# Side chain by side chain: a minibinder against an oxidoreductase

The target is an oxidoreductase from an Anaerolineae bacterium.

Target sequence: MSETLYELAGGAAGMQRLASIFYRYVFNDPLMVPLFENPDDDHVGRMALFLGEYFGGPREHTKQRGGFYTAVAVHQPLSISDAQRDRWINYMMAACEEANLPQVVIDAFTPFIYSGAHAAQRNSRNGF

Starting binder sequence: MLEEIIKKIFKILKKGEIGKEDAEEIKKILEKLEKKMKKASKEEIKRAIALLKFLAKYLEFMISLPDYSEEIKELAEEILEKVKKIIQ

Predicted starting complex, target first:
Amino acid sequence: MSETLYELAGGAAGMQRLASIFYRYVFNDPLMVPLFENPDDDHVGRMALFLGEYFGGPREHTKQRGGFYTAVAVHQPLSISDAQRDRWINYMMAACEEANLPQVVIDAFTPFIYSGAHAAQRNSRNGF
Amino acid sequence: MLEEIIKKIFKILKKGEIGKEDAEEIKKILEKLEKKMKKASKEEIKRAIALLKFLAKYLEFMISLPDYSEEIKELAEEILEKVKKIIQ
Repeated sequence: MSETLYELAGGAAGMQRLASIFYRYVFNDPLMVPLFENPDDDHVGRMALFLGEYFGGPREHTKQRGGFYTAVAVHQPLSISDAQRDRWINYMMAACEEANLPQVVIDAFTPFIYSGAHAAQRNSRNGF
Repeated sequence: MLEEIIKKIFKILKKGEIGKEDAEEIKKILEKLEKKMKKASKEEIKRAIALLKFLAKYLEFMISLPDYSEEIKELAEEILEKVKKIIQ
């Protein structure tokens, strides 16, 4: 029946809900706010498109933002601390639970959450 | 069933860095999965294929990162090729 994790996660609406919950956590945490310098930007929409494509949905992020891999590099204003990295991971995991994602989706997504956060942190460090 | 077998692979990958022992374990899990798929229902196979396509996408992501050593990337590539053959 379902051929993608995107559909299991609730499609575009599911991605929007997950991203909305995640950014609610992030923007209520003063440690995280500096990583997202433009609060008026549509962070939720961009993340929803990115996650949708990653889960096998429409390739809207690629069409609008370039390739999949450029999304990892777009948020590099300053060095991301270990604490900021860990909070990113914890908030995304918590958002998955609050969004009521099926456990199979959460399990499949978890390696990416960890690897993506560490990669983003390393890309934020100018040669250190 | 098939889903639970594939879940073991994602649990191993959560470690971030995989060694030779982890890669061998994943390959054994994939061999077991392939055998069980021959007797599985069409619905179970469809779900397993969806999860395997996602696993392939994650492995491609790992290989694309400069963060991992060439040895880890080679192990990920070996796993990816096995996944692709199962999906065919």

All structures here are predicted, and every outcome is inferred from them rather than measured.

## 1. Arginine 47 and tyrosine 68

Changing the binder's arginine 47 to glutamate and tyrosine 68 to phenylalanine is predicted to be deleterious, so the starting design remains the parent sequence.

Arg47, in helix 3, rests against target Leu8, whereas the shorter glutamate finds no lasting partner. Loop residue Tyr68 hydrogen-bonds to target Ser115, and phenylalanine, lacking the hydroxyl, only grazes it. Either loss could explain the result.

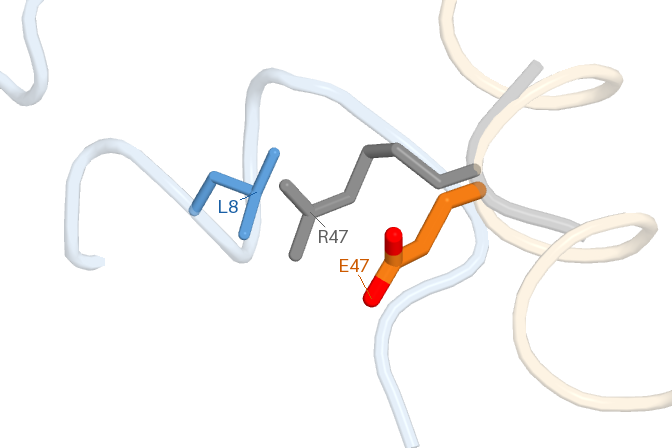
Arginine 47 to glutamate beside target Leu8, with the old side chain in gray, the new one in orange and the target in blue. Dashes in these pictures mark polar contacts in a single prediction; the discussion ignores those that don't recur across predictions.

## 2. Phenylalanine 54 and tyrosine 58

With phenylalanine 54 to valine and tyrosine 58 to phenylalanine, both in binder helix 3, the variant comes out far ahead in the prediction and becomes the parent sequence.

Valine keeps the contacts with target Leu5, Tyr54 and Phe55 but gives up Ala108 and Phe109. Binder Phe58 loses the hydrogen bond to target Ser115, still lies against Pro111, Phe112 and Ser115, and adds target Tyr54. Nearby, binder Lys57 gains a salt bridge to target Glu53, while binder Tyr68 loses its hydrogen bond. A smaller residue at 54 may let the helix settle more snugly, though the two substitutions cannot be credited separately.

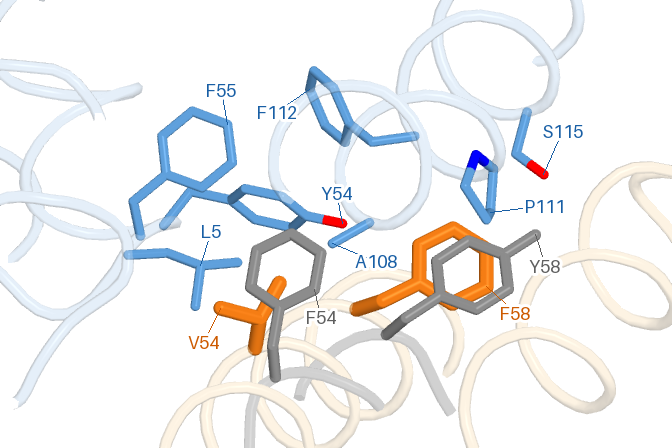
Phenylalanine 54 to valine and tyrosine 58 to phenylalanine, among target Leu5, Tyr54, Phe55, Pro111, Phe112 and Ser115.

## 3. Lysine 14 and leucine 51

Lysine 14 to tyrosine, together with leucine 51 to phenylalanine, ranks far lower than the parent sequence.

In helix 1, position 14 keeps target Thr110 but trades Tyr114 for Pro111. Binder Phe51 retains target Leu5 and Val104 and adds Ala108, while binder Glu3 loses Val104. The rings may be too bulky here, although the contacts do not clearly account for so large a drop.

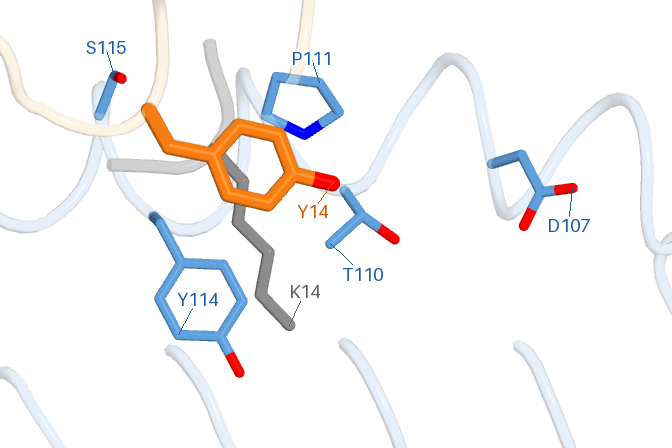
Lysine 14 to tyrosine, with target Asp107, Thr110, Pro111, Tyr114 and Ser115.

## 4. Glutamate 3 and lysine 14

The pairing of glutamate 3 to asparagine with lysine 14 to asparagine is predicted to be neutral, and it is not carried forward.

Binder Asn3 only brushes target Val104, where glutamate sits more closely. Asn14 exchanges target Tyr114 for Pro111, just as tyrosine does in variant 3. That exchange alone is therefore unlikely to explain the earlier drop, and neither original charge seems essential.

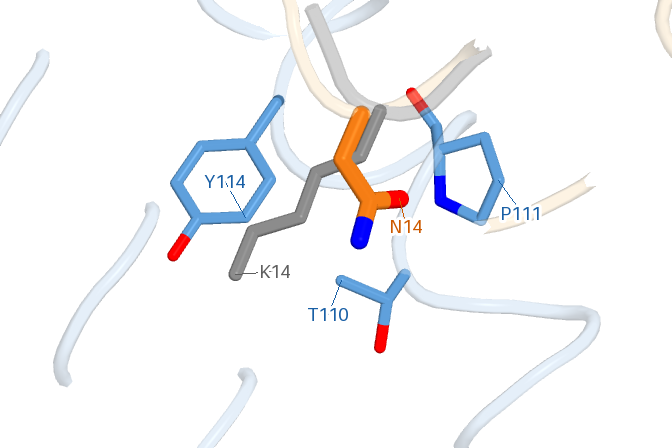
Lysine 14 to asparagine near target Thr110, Pro111 and Tyr114.

## 5. Phenylalanine 10 and glutamate 43

A binder carrying phenylalanine 10 to leucine and glutamate 43 to threonine is less likely to bind, by the model.

Leu10, in helix 1, meets the same target residues as phenylalanine, Ala108 and Pro111. Thr43, in helix 3, gives up only a glancing contact with target Met1. These small changes leave the cause unclear, though a broad ring may cover the alanine and proline better than leucine does.

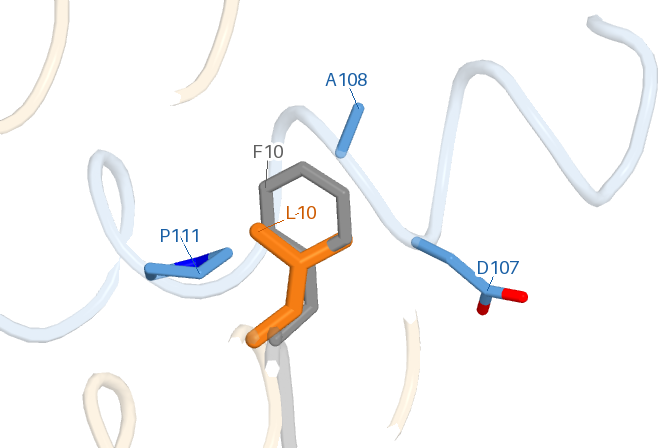
Phenylalanine 10 to leucine beside target Asp107, Ala108 and Pro111.

## 6. Valine 54 and tyrosine 68

This variant combines valine 54 to phenylalanine with tyrosine 68 to leucine, and it comes out behind in the prediction.

The restored ring reaches target Ala108 and Phe109 again, but its neighbors pay: binder Lys57 loses its salt bridge, Phe58 leaves target Tyr54, and Phe10 leaves target Pro111. Leu68 also drops tyrosine's faint contacts with target Ser115 and Arg122. The pattern suggests that a large side chain can gain contacts for itself while propping the surrounding interface apart.

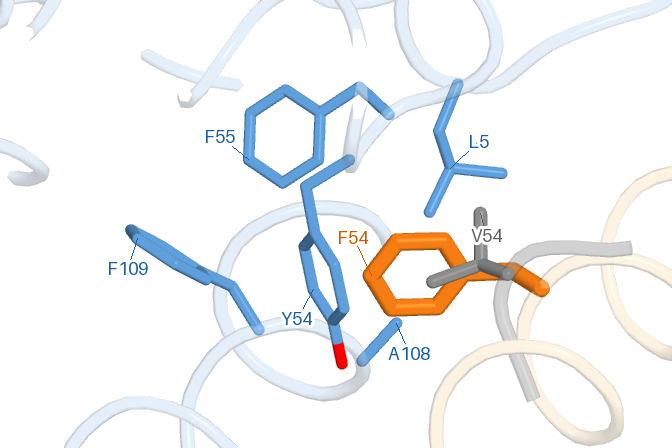
Valine 54 to phenylalanine among target Leu5, Tyr54, Phe55, Ala108 and Phe109.

## 7. Leucine 51 and methionine 62

Leucine 51 to isoleucine and methionine 62 to isoleucine are together predicted to be beneficial. Both join Val54 and Phe58 in the parent sequence.

Ile51 keeps leucine's partners, target Leu5 and Val104. Ile62 just reaches target Ser115, whereas methionine has no consistent contact. Elsewhere, binder Val54 picks up target Ala108, and binder Tyr68 settles against target Arg122. Isoleucine branches close to the backbone, so the gain may reflect a subtle reseating of helix 3 by either substitution or both.

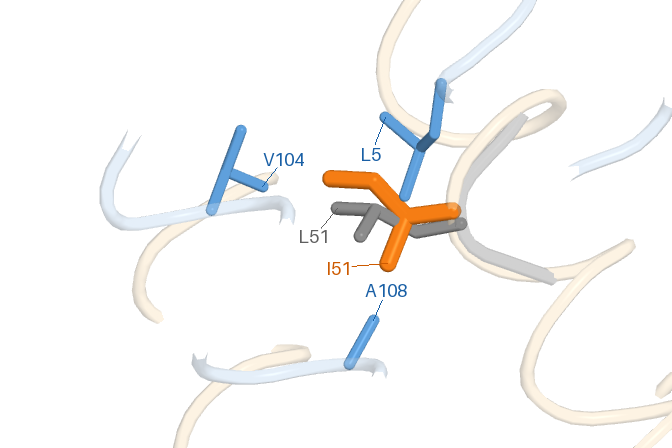
Leucine 51 to isoleucine with target Leu5, Val104 and Ala108.

## 8. Lysine 46 and valine 54

After lysine 46 to histidine and valine 54 to tryptophan, the binder is far less likely to bind, by the model.

It cannot be placed reliably on the target, so its new contacts are unknown. In the parent sequence, Lys46 merely skims the target's N-terminus, while Val54 nestles among target Leu5, Tyr54, Phe55 and Ala108. Crowding by tryptophan is the likelier cause, consistent with the variants bearing phenylalanine there.

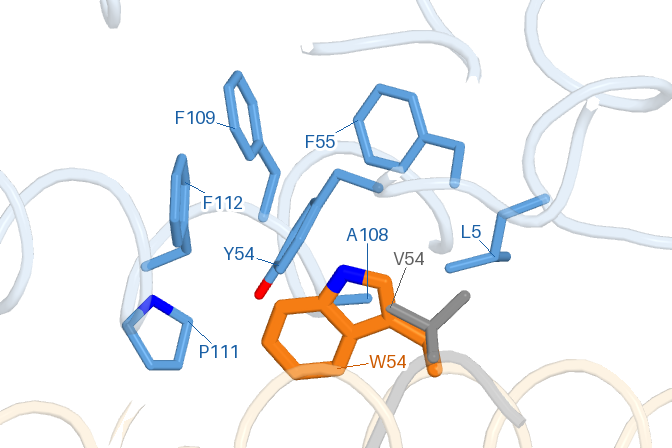
Valine 54 to tryptophan, with target residues including Leu5, Tyr54, Phe55, Ala108 and Phe109.

## 9. Glutamate 43 and phenylalanine 58

Glutamate 43 to lysine plus phenylalanine 58 to tyrosine ranks about level with the parent sequence, which is retained.

Lys43 loses glutamate's contact with target Met1. Binder Tyr58 regains the hydrogen bond to target Ser115 but lets go of target Tyr54, perhaps an even trade. Either ring appears acceptable at 58, which hints, without proving it, that valine matters more in variant 2.

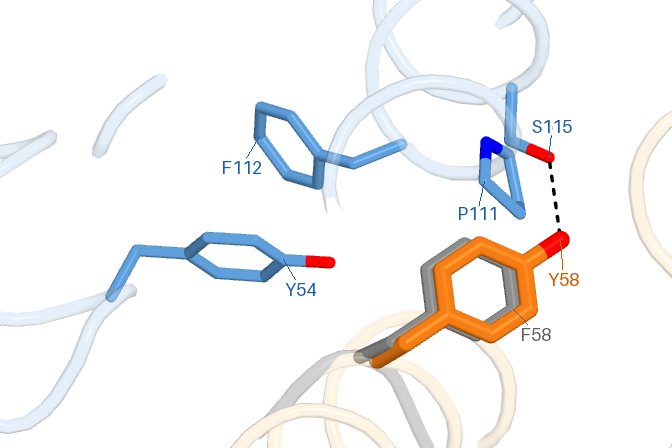
Phenylalanine 58 to tyrosine among target Tyr54, Pro111, Phe112 and Ser115.

## 10. Valine 54 and tyrosine 68

Applied to the parent sequence that now carries Ile51 and Ile62, valine 54 to phenylalanine and tyrosine 68 to leucine come out far behind in the prediction.

Binder Phe54 adds target Phe109, and once more the Lys57 salt bridge and the contact between Phe58 and target Tyr54 disappear. Binder Ile51 also loses target Leu5, and Leu68 scarcely reaches target Arg122. The penalty may exceed that in variant 6 because Tyr68 now has a firmer contact to lose.

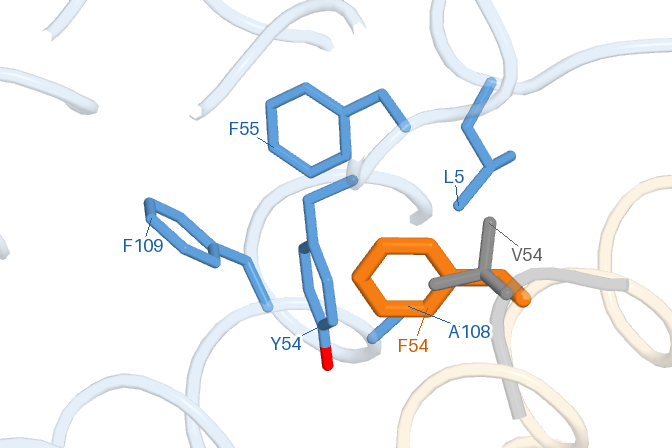
Valine 54 to phenylalanine, surrounded by target Leu5, Tyr54, Phe55, Ala108 and Phe109.

## 11. Phenylalanines 58 and 61

The substitutions phenylalanine 58 to isoleucine and phenylalanine 61 to tyrosine are jointly predicted to be strongly deleterious.

No dependable arrangement of the complex emerges. In the parent sequence these rings sit a helical turn apart, Phe58 against target Tyr54, Pro111, Phe112 and Ser115, and Phe61 against target Phe112, Ser115 and Gly116. Isoleucine removes a flat surface and tyrosine adds a hydroxyl that is costly to bury, so either could disturb this patch.

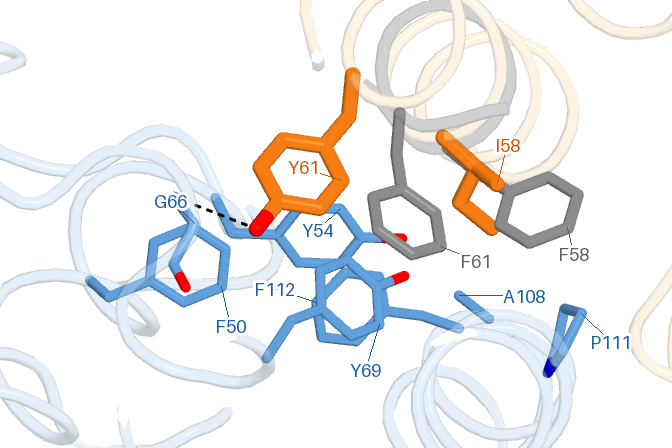
Phenylalanine 58 to isoleucine and phenylalanine 61 to tyrosine, with target residues including Tyr54, Tyr69, Pro111 and Phe112.

## 12. Glutamate 3 and lysine 7

In helix 1, glutamate 3 to leucine and lysine 7 to isoleucine give a variant that ranks lower.

Leu3 still meets target Val104. Ile7 touches target Val104 and Asp107 but cannot form lysine's salt bridge to the aspartate. Binder Ile51 loses target Val104, and binder Lys57 loses its salt bridge too. Added hydrophobic surface apparently fails to replace these interactions.

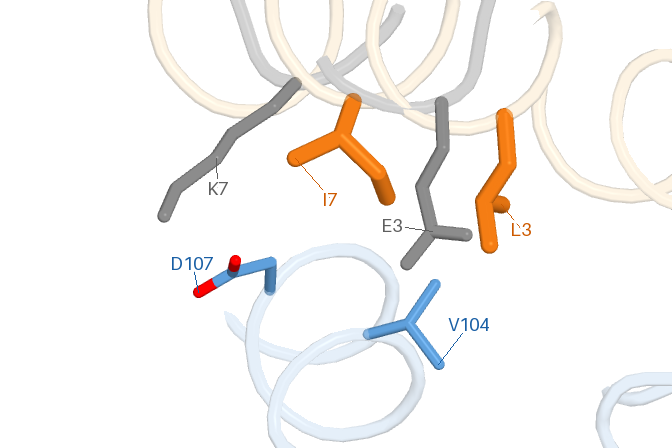
Glutamate 3 to leucine and lysine 7 to isoleucine beside target Val104 and Asp107.

## 13. Phenylalanine 10 and leucine 13

The prediction puts phenylalanine 10 to valine with leucine 13 to threonine far behind the parent sequence.

Val10 keeps target Pro111 but moves from Asp107 and Ala108 to Thr110. Thr13 only grazes the proline that leucine covers. Binder Glu3 and Lys7 lose their partners, including the salt bridge to target Asp107. Larger hydrophobic side chains here probably hold helix 1 in position.

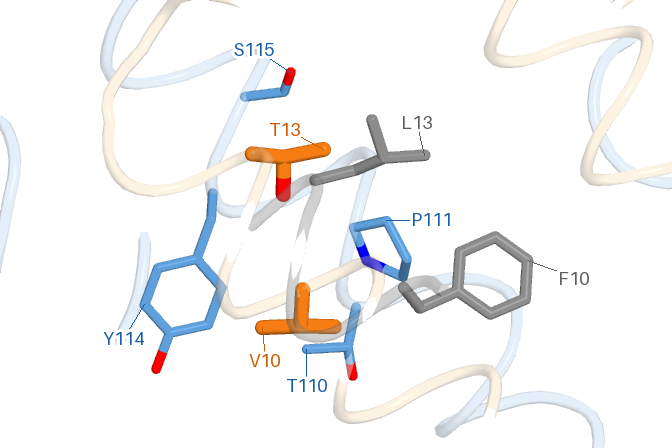
Phenylalanine 10 to valine and leucine 13 to threonine, with the old binder laid onto the new pose near target Thr110, Pro111, Tyr114 and Ser115.

## 14. Leucines 13 and 65

By the model, leucine 13 to glycine combined with leucine 65 to tryptophan makes binding much less likely.

Glycine leaves target Pro111 with only a trace of contact at position 13, and it tends to destabilize helices. In the loop, Trp65 extends beyond target Ala119 to Tyr69, Val72 and Asn123, but binder Asp67 and Tyr68 no longer lie against target Arg122. The wider reach seems not to offset these losses and may cause some of them.

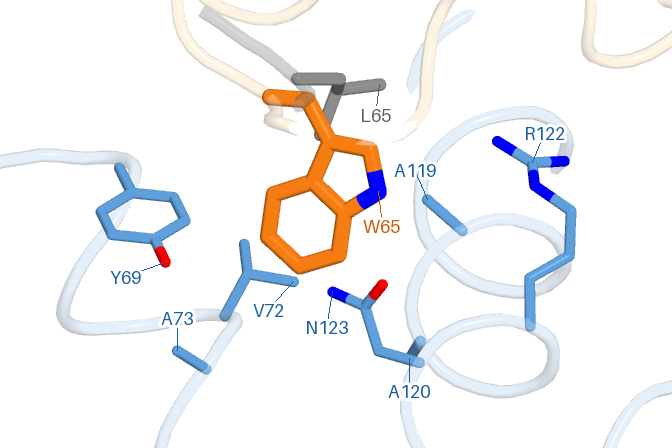
Leucine 65 to tryptophan, with target residues including Tyr69, Val72, Ala119, Arg122 and Asn123.

## 15. Phenylalanines 58 and 61

Next come phenylalanine 58 to glutamate and phenylalanine 61 to tyrosine, and the variant ranks far lower.

Glu58 hydrogen-bonds to target Ser115 and stays against Pro111 and Phe112, but loses target Tyr54. Tyr61 keeps the old partners and adds target Tyr69, while binder Lys57 loses its salt bridge. A hydrogen bond is probably poor compensation for burying a charge among nonpolar residues, although Tyr61 may share the blame.

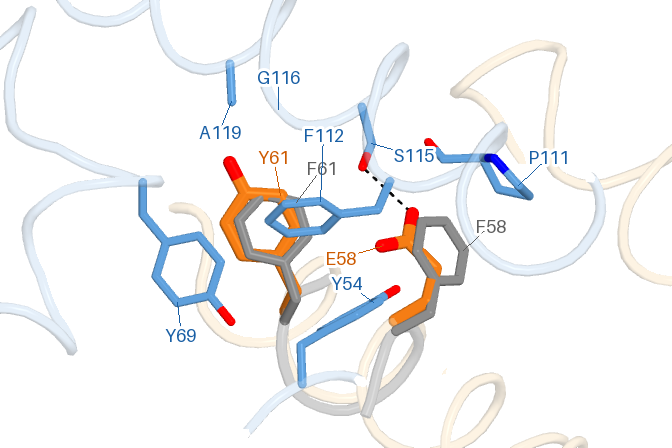
Phenylalanine 58 to glutamate and phenylalanine 61 to tyrosine near target Tyr54, Tyr69, Pro111, Phe112, Ser115 and Gly116.

## 16. Lysine 7 and phenylalanine 58

Changing lysine 7 to tyrosine and phenylalanine 58 to tyrosine is predicted to be highly deleterious.

Tyr58 preserves the ring's contacts and hydrogen-bonds to target Ser115. Tyr7 abandons the salt bridge with target Asp107 and lies on Val104, which binder Glu3 and Ile51 both lose. Since Tyr58 is tolerated in variant 9, suspicion falls on position 7, echoing variant 12.

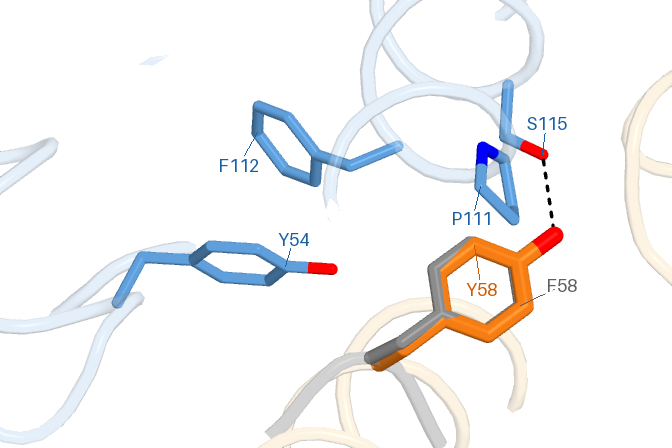
Phenylalanine 58 to tyrosine beside target Tyr54, Pro111, Phe112 and Ser115.

## 17. Arginine 47 and phenylalanine 61

With arginine 47 to phenylalanine and phenylalanine 61 to leucine, the variant comes out behind in the prediction.

Phe47 sits more firmly on target Leu8 and Val104 than arginine does. Leu61 keeps target Phe112 but loses Ser115 and Gly116, and the following binder loop shifts from target Ala119 and Arg122 toward Val72 and Asn123. A flat ring may better suit the shallow surface that serine and glycine leave on a helix.

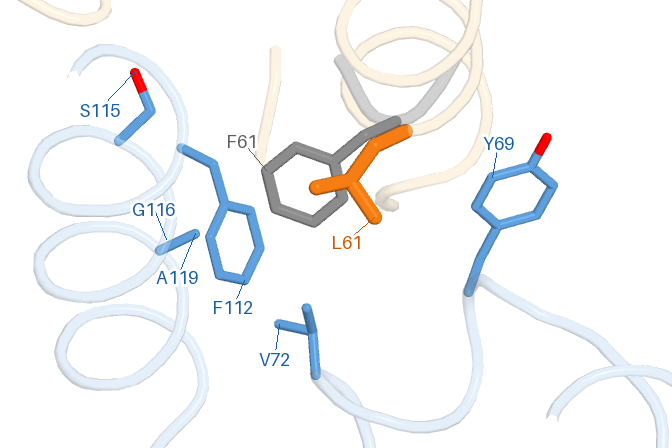
Phenylalanine 61 to leucine, with target Tyr69, Val72, Phe112, Ser115, Gly116 and Ala119.

## 18. Lysine 46 and phenylalanine 58

Lysine 46 to arginine alongside phenylalanine 58 to isoleucine ranks far below the parent sequence.

The model settles on no trustworthy placement, leaving no new contacts to interpret. The change at 46 conserves a charge at the rim, whereas that at 58 removes a central ring from target Tyr54, Pro111 and Phe112. Variant 11 shares Ile58 and the same uncertain placement, making isoleucine the probable cause.

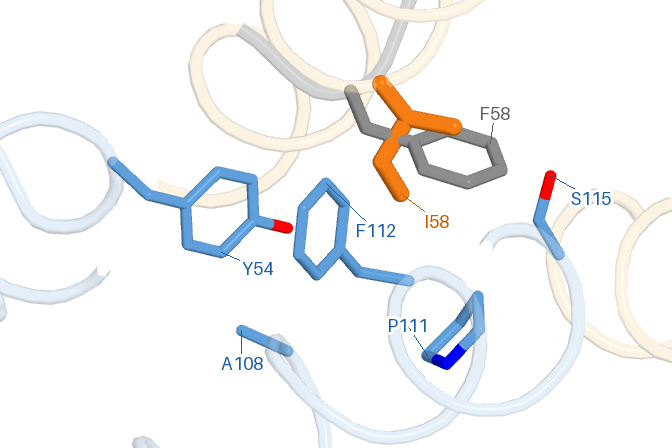
Phenylalanine 58 to isoleucine, with target Tyr54, Ala108, Pro111, Phe112 and Ser115.

## What the predictions favor

The best design is variant 7, which carries Ile51, Val54, Phe58 and Ile62. It ranks far higher than the starting design, and its interface is predicted with confidence.

Final binder sequence: MLEEIIKKIFKILKKGEIGKEDAEEIKKILEKLEKKMKKASKEEIKRAIAILKVLAKFLEFIISLPDYSEEIKELAEEILEKVKKIIQ

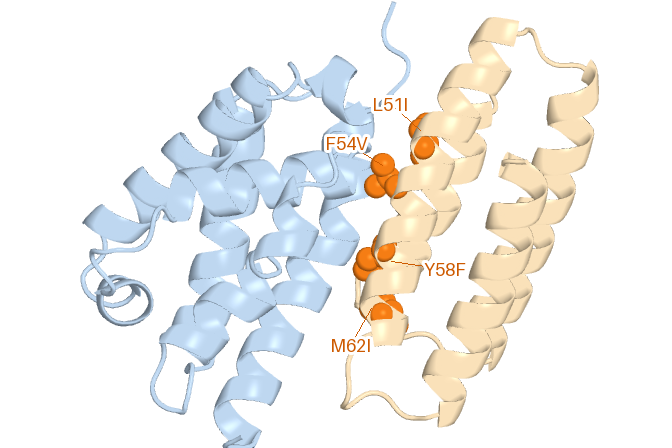
The final complex, with the target in pale blue, the binder in pale orange and side chains that differ from the start as orange spheres.

Because the substitutions come in pairs, preferences at single positions remain inferences. On binder helix 3, the predictions favor compact hydrophobic residues followed by aromatic ones: isoleucine at 51 against target Leu5 and Val104, valine at 54 against target Leu5, Tyr54, Phe55 and Ala108, and phenylalanines at 58 and 61 around target Phe112 and Ser115. Tyrosine can serve at 58, though its hydrogen bond brings no evident advantage. Ile62 accompanies Ile51 but makes little direct contact.

On binder helix 1, they favor Phe10 and Leu13 over target Pro111, and a positive Lys7 opposite target Asp107, while positions 3 and 14 tolerate asparagine. Binder Lys57 pairs with target Glu53. In the loop, Leu65 covers target Ala119, and Asp67 and Tyr68 engage target Arg122.

The predictions argue against bulky rings at binder position 54, aliphatic or charged residues at 58, smaller side chains at 10, 13 and 61, and sacrificing salt bridges for extra hydrophobic contact. They favor side chains that fit their own patch of the target while leaving their neighbors' contacts intact.